Reshaping an antibody against sigma-70 region 2

The starting design is an antibody Fv set against the largely helical sigma-70 region 2 of Sphingobacterium nematocida. All structures and changes in binding described here are computed, not measured.

Target: MIVKTNMPTTIDTYWDKFLNGDKFAFEQIYRSLVPQLYEYGMRHYKDETLVRDAIQDVFVKFWESRAKLKNITSPKHYLLVAMKKRP

Starting design: VH: QVQLQESGPGLVKPSETLSLTCTVSGGSIRFYYLSWIRQPPGKGLEWIGYIFLGAITIYNPSLKSRVTISVDTAKNQFSLNLNSVTAADTAVYYCARDSFEGPIPPFGADDMDVWGQGTPVTVSS VL: DIVMTQSPLSLPVTPGEPASMSCRSSQSLQYDDDYTLLDWYLQKPGQSPQLLIYLASNRASGVSDRFSGSGSGTNFTLKISRVEAEDVGVYYCMQSFQNPDTFGPGTKVDIK

The predicted pose of the binder on its target:
């Protein structure tokens, strides 16, 4: 029986593999952070379609920028800032 | 119920481009792996590639130089282009939609895969 | 590429009896302590493939509990506790541990 966790330790477990382009690691990080991004987005947009689009956009950029993310201290904070700055 | 339907020409000449479209009805293409798989006559399955989050592509390295997978969100479709085909590309081509698989579904997904019925493509002069 | 092999390639079965088939990978599919990236598909005659088992041992939605998957590392087994006529087809294992995803050659299950 596997207990799902959205704690920072899940991200720490998969971080190096994610930086190297591992899709399974990316999926685990995505699943760990989406609930929090969804909660944030719904408070600001009150429109599920806009929130889902915003989450998709920030995670695509997160994947594409992964080479530049080696030294960030909080992936969650990075993605929340990206949600806030989304055009 | 979610259904996937492949469409495109059944006959393609060598050196030309094979173009196929998968239309998804009764469900979303967002937050899913969207895949193309092929099966040569009398043979097993070969993974071609997939696209997820509408933009992130991963291709079989043996095909990477010739393949493009893309999404048209407005039409709820995704497509395969395979350039410079030869007789070796003759196969039944399947499209498939799959969730970010695990026992706990991600946002907006379920754990059931769905495949199209397959479309035969022959590469011949 | 990770090479997947399956045995037997042909498996004649008698309805009501158990059946078992094997899949082996050229390298470990154990991603971590929790995940083994091995799936099983069934392709019934004239149909497209359908997922039976994911992550080595989890049944896909709607799949009968007569099917069970087991194994880790490089050796995997699919079992059918009591074969039914509708179980006829080709069973493929597939790994998603390393790009490209690769399928085994299939085990063809037929009624004797």

Numbering runs sequentially along each chain. Heavy-chain CDR-H1 and CDR-H2 cover a stretch that includes target F26, Q56, V60 and W63, while CDR-H3 reaches from target E27 and R31 to Y38. Light-chain CDR-L1 gathers around target Y14 and F24. Each variant is compared with the best design so far, called the reference.

Heavy-chain I104, in CDR-H3, rests against target R31. Would the I104P variant be predicted to bind less well than the starting design?

Result: No, better, and it becomes the reference. The proline touches target Y30, R31 and V34, and heavy-chain S99 gains a hydrogen bond to target E27. The ring may stiffen the loop in a shape that suits this helix.

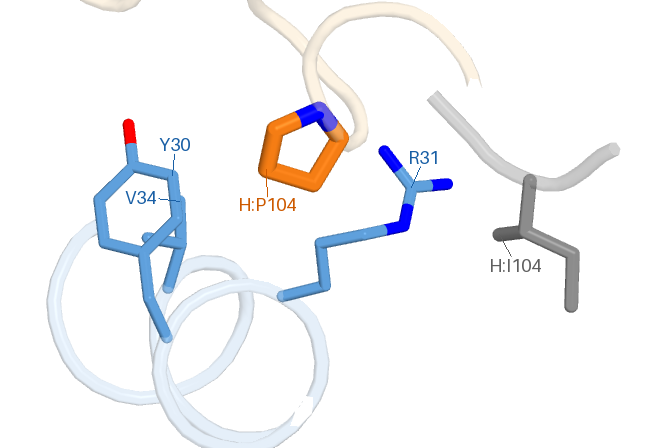
Heavy-chain I104P near target Y30, R31 and V34, with the old binder laid onto the new pose (old side chain gray, new orange, target blue). In every panel, a dashed line is a polar contact in that particular model; only those that persist from model to model count as bonds in the text.

In CDR-H1, heavy-chain F31 contacts target Y30, I55 and Q56, and heavy-chain Y33 hydrogen-bonds to target E27. Is modelled binding tighter or looser after F31Y and Y33F?

Result: Far looser. No reliable pose emerges, so contacts cannot show whether the added hydroxyl, the removed one or the combination is responsible.

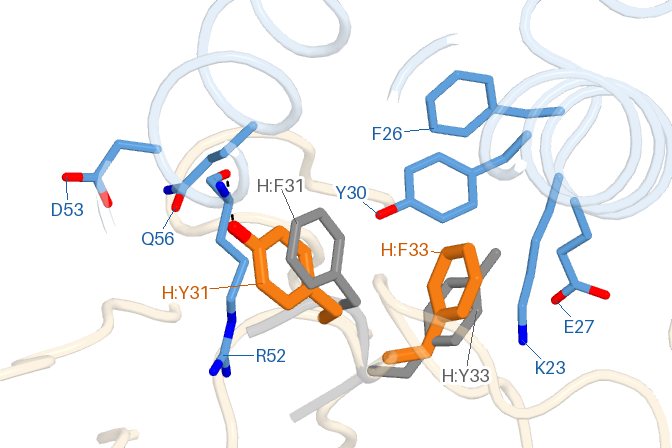
Heavy-chain F31Y and Y33F near target E27, Y30 and Q56.

Heavy-chain E101, in CDR-H3, forms a salt bridge with target R31. Is binding predicted to improve with E101T?

Result: No, it stays about the same. Threonine lies against target E27 instead, and the salt bridge seems dispensable, perhaps because water competes for such surface charges.

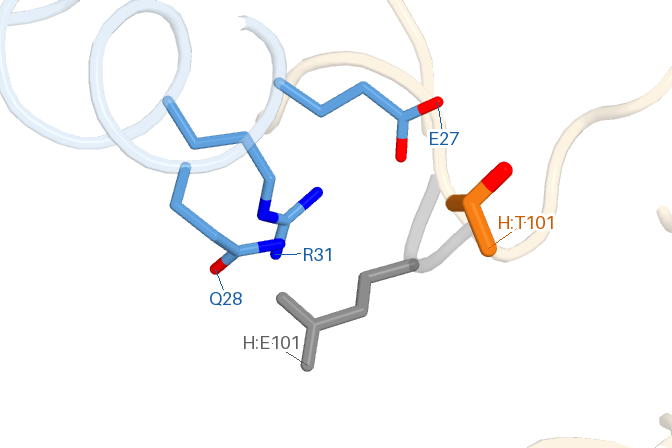
Heavy-chain E101T near target E27, Q28 and R31.

Heavy-chain I56, in CDR-H2, touches target F26 and W63, while heavy-chain F107, in CDR-H3, meets target V34, Y38, R52 and I55. What would you expect I56L and F107V to do to binding?

Result: They are predicted to weaken it, and the pose is uncertain. Valine probably cannot fill the ring's space, though the leucine may also matter.

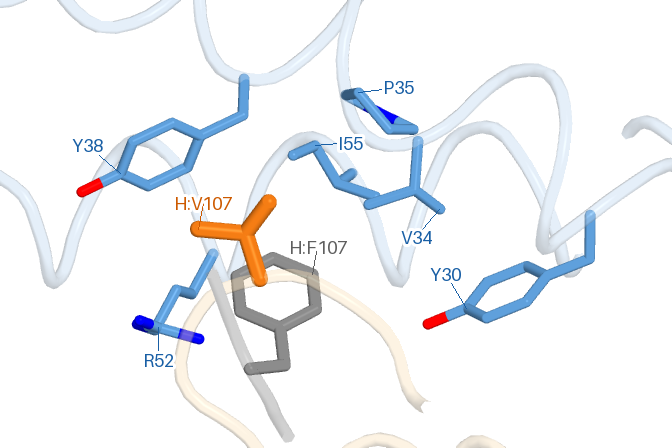
Heavy-chain F107V near target V34, Y38, R52 and I55.

Heavy-chain F31 still contacts target Y30, I55 and Q56, and heavy-chain E101 pairs with target R31. Would a variant with F31G and E101T be expected to bind less well?

Result: No, about as well. Glycine only grazes target Y30 and Q56, while threonine touches target F24 and hydrogen-bonds to R31. New contacts from heavy-chain R30 and L53 may offset the missing ring.

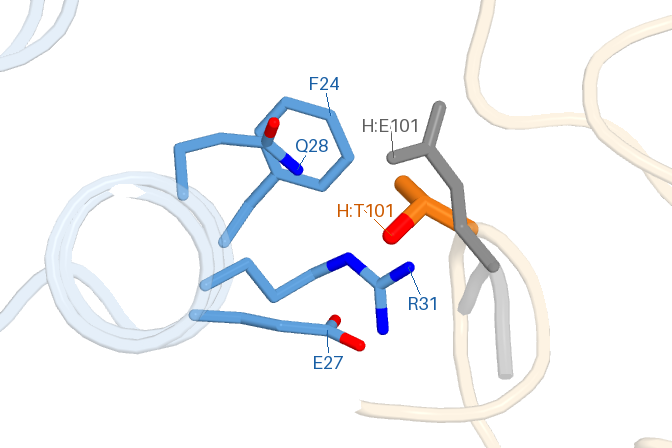
Heavy-chain E101T near target F24, E27 and R31.

Heavy-chain Y33 hydrogen-bonds to target E27, and heavy-chain E101 has its salt bridge to target R31. Do Y33F and E101R tighten or loosen predicted binding?

Result: They tighten it, and both enter the reference. Phenylalanine sits against target K23 and E27. Arginine lies on target F24, and its backbone hydrogen-bonds to target R31. Removing a negative charge near target E27 might help, but that alone did little in E101T, and neither mutation can be credited separately.

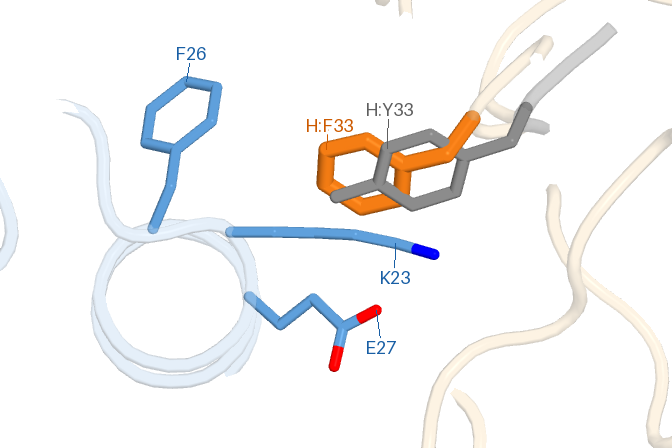
Heavy-chain Y33F near target K23, F26 and E27.

Heavy-chain F33 now touches target K23 and E27, and heavy-chain F52, in CDR-H2, touches target F26 and Y30. Is modelled binding better with F33Y and F52Y?

Result: No, worse. Both rings keep their partners and the hydrogen bond to target E27 returns, but heavy-chain P106 loses touch with target V34 and P35. Burying hydroxyls may cost more than that bond repays.

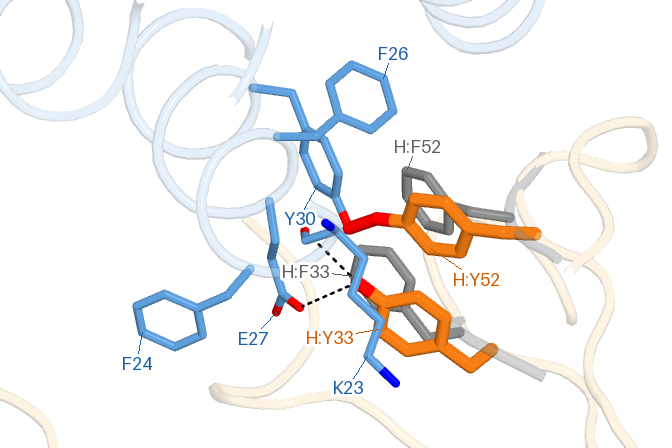
Heavy-chain F33Y and F52Y near target K23, F26, E27 and Y30.

Heavy-chain I56 lies against target F26 and W63, while light-chain F97, in CDR-L3, brushes target K17 and D22. What should I56W and F97H do to binding?

Result: The prediction is that they weaken it. Tryptophan adds target K23 to its partners, but nearby heavy-chain F52 and A55 lose contacts, hinting at crowding. Histidine makes no lasting target contact and could share the blame.

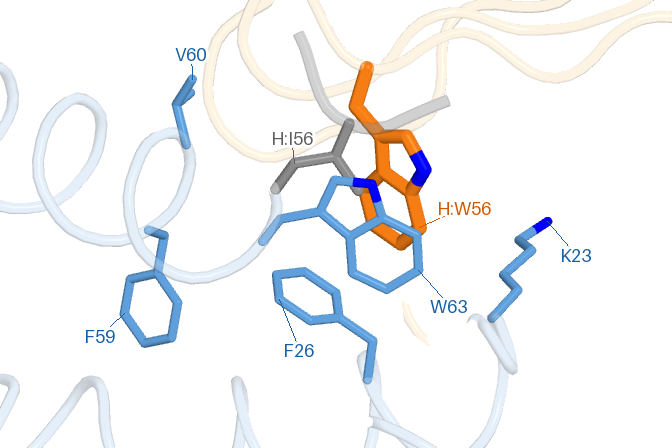
Heavy-chain I56W near target K23, F26 and W63.

Heavy-chain Y50, in CDR-H2, leans on target K23, and heavy-chain P105, in CDR-H3, skims target R31. Would a variant with Y50R and P105D be predicted to bind less well?

Result: No, about as well, in a shifted pose. Arginine forms a salt bridge with target E27 but approaches the positive target R31, so attraction and repulsion may cancel. Aspartate finds no stable partner on the target.

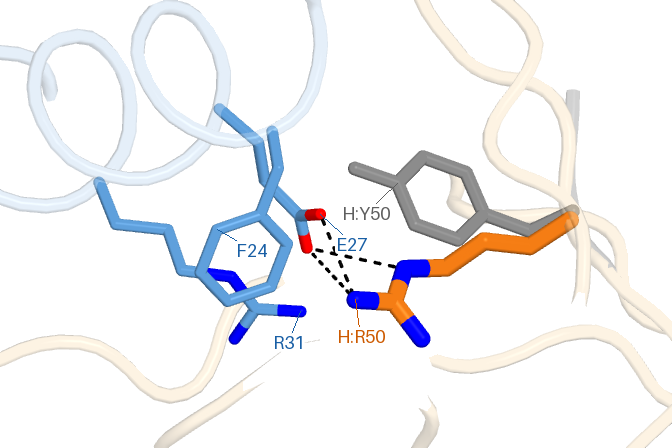
Heavy-chain Y50R near target F24, E27 and R31, with the old binder laid onto the new pose.

Heavy-chain P103, in CDR-H3, hydrogen-bonds to target R31 through its backbone. Is computed binding tighter or looser after P103K?

Result: Neither, really. Lysine keeps the bond, as suits an interaction that needs no particular side chain.

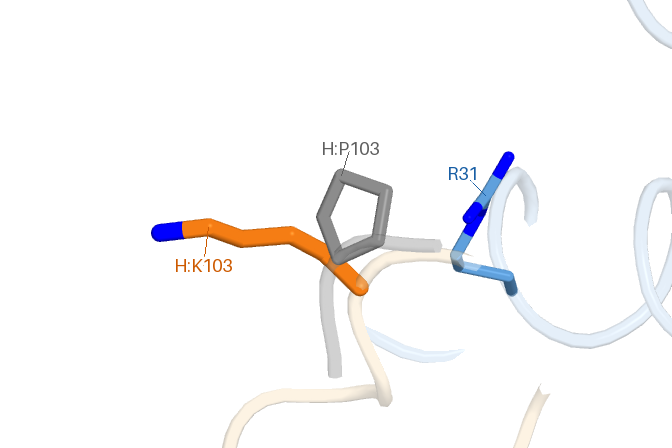
Heavy-chain P103K near target R31.

Heavy-chain F107 nestles among target V34, Y38, R52 and I55. Is binding expected to improve with F107A?

Result: No, it worsens. Alanine makes no consistent contact with the target. This mutation stands alone, supporting the idea that the site needs a large hydrophobic side chain.

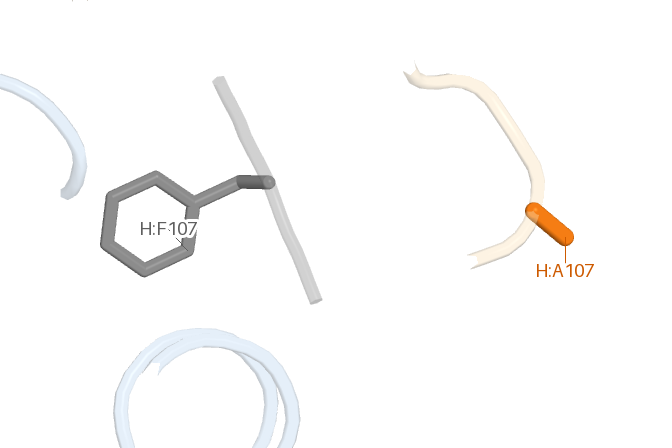
Heavy-chain F107A, with the old binder laid onto the new pose and no target residue close enough to draw.

Heavy-chain P103 has its backbone bond to target R31, and light-chain Y35, in CDR-L1, touches target F24. What would you expect from P103K together with Y35N?

Result: Stronger predicted binding, and both are carried forward. Lysine only brushes target R31, asparagine still meets target F24, and heavy-chain P106 trades target P35 for Y30. Since P103K alone changed little, the gain probably involves Y35N, though the contacts do not explain it.

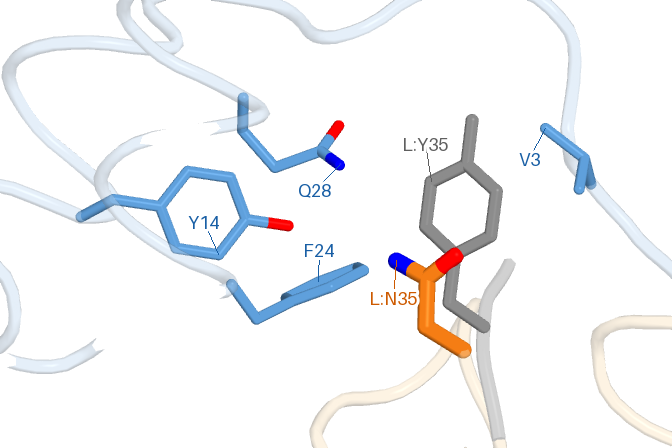
Light-chain Y35N near target Y14, F24 and Q28.

In this reference, heavy-chain F31 rests on target R52. Would the F31G variant be predicted to bind less well?

Result: Yes, less well. Glycine scarcely reaches target Y30, and neighbouring heavy-chain R30 loses its hydrogen bond to target Q56. F31G was tolerated earlier alongside E101T, so the ring's value seems to depend on its surroundings.

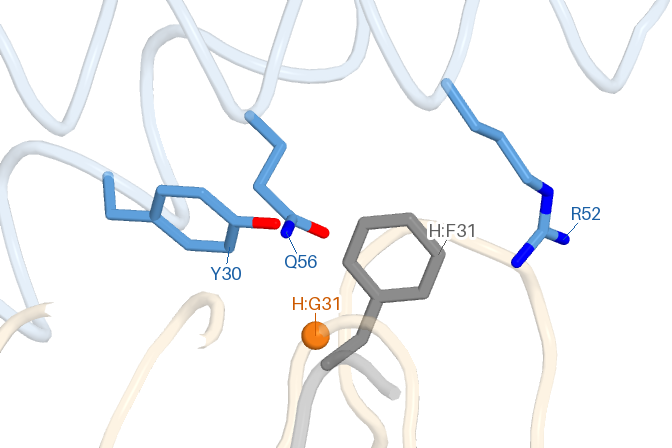
Heavy-chain F31G near target Y30, R52 and Q56.

Light-chain L37, in CDR-L1, sits against target F24. Does modelled binding get tighter or looser after L37Y?

Result: Looser. The pose shifts, tyrosine meets target R31 instead, and heavy-chain F33 and Y50 lose target K23. The larger ring probably does not fit beside target F24.

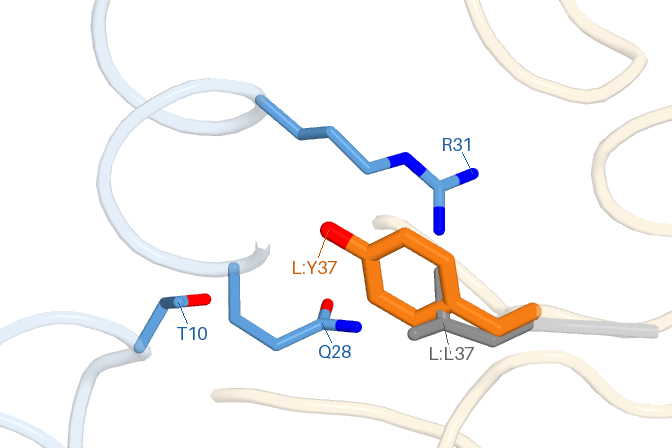
Light-chain L37Y near target Q28 and R31, with the old binder laid onto the new pose.

Heavy-chain Y50 still leans on target K23. Is predicted binding better with Y50R alone?

Result: No, about the same. Again the pose shifts, and arginine pairs with target E27 while nearing target R31. Heavy-chain R30 and L53 lose hydrogen bonds to target Q56, which may also offset the salt bridge.

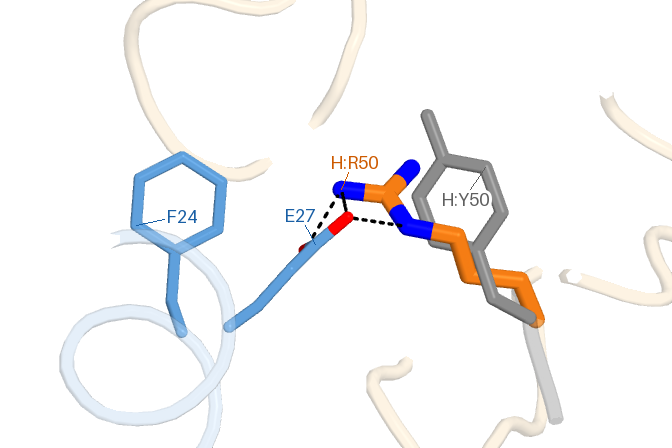
Heavy-chain Y50R near target F24 and E27, with the old binder laid onto the new pose.

Heavy-chain F100, in CDR-H3, contacts target Y30 and R31. What is F100T likely to do to binding?

Result: It is predicted to strengthen it, and the mutation is kept. Threonine hardly touches target R31, but heavy-chain K103 gains a backbone hydrogen bond to that residue. The smaller side chain may let the loop settle against the helix.

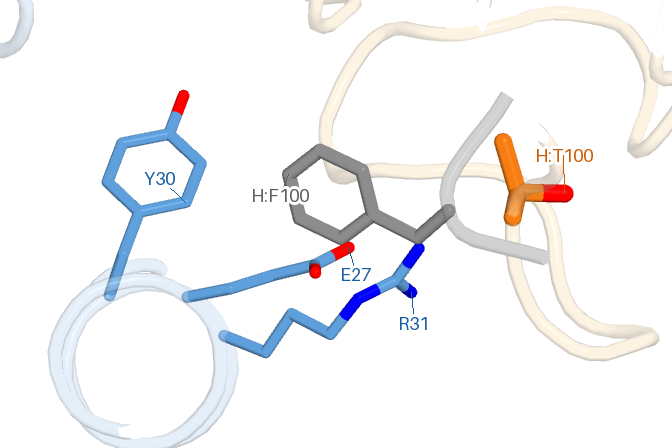
Heavy-chain F100T near target E27, Y30 and R31.

This variant is the best overall, combining heavy-chain Y33F, F100T, E101R, P103K and I104P with light-chain Y35N. It is predicted to bind far better than the start, and its interface is modelled with confidence.

Final design: VH: QVQLQESGPGLVKPSETLSLTCTVSGGSIRFYFLSWIRQPPGKGLEWIGYIFLGAITIYNPSLKSRVTISVDTAKNQFSLNLNSVTAADTAVYYCARDSTRGKPPPFGADDMDVWGQGTPVTVSS VL: DIVMTQSPLSLPVTPGEPASMSCRSSQSLQYDDDNTLLDWYLQKPGQSPQLLIYLASNRASGVSDRFSGSGSGTNFTLKISRVEAEDVGVYYCMQSFQNPDTFGPGTKVDIK

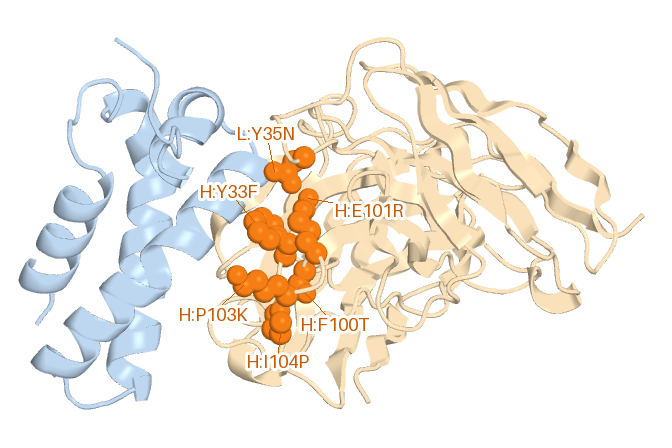
The whole final complex, with the target pale blue, the binder pale orange and side chains that differ from the start as orange spheres.

The predictions favor hydrophobic side chains sized to their sites: heavy-chain F107 among target V34, Y38, R52 and I55, heavy-chain F52 and I56 around target F26, and light-chain L37 against target F24. Around target R31 they favor a small heavy-chain residue 100 and proline at 104, with backbone hydrogen bonds holding the loop. Heavy-chain F33 and R101 are favored as a pair, the arginine ending in a salt bridge with target E27, and light-chain N35 is favored alongside heavy-chain K103. Heavy-chain R30 at target D53 and Q56, and light-chain Y31 and D32 around target Y14 and D22, supply polar contacts that were never tested by mutation.

The predictions argue against shrinking heavy-chain F107, enlarging light-chain L37 or stripping the ring from heavy-chain F31 in the mature interface. Tyrosine at heavy-chain 31 or 52 and replacements for heavy-chain I56 are also suspect, though they were tried only in pairs. A new salt bridge beside a like charge, as with heavy-chain Y50R, brings no predicted gain.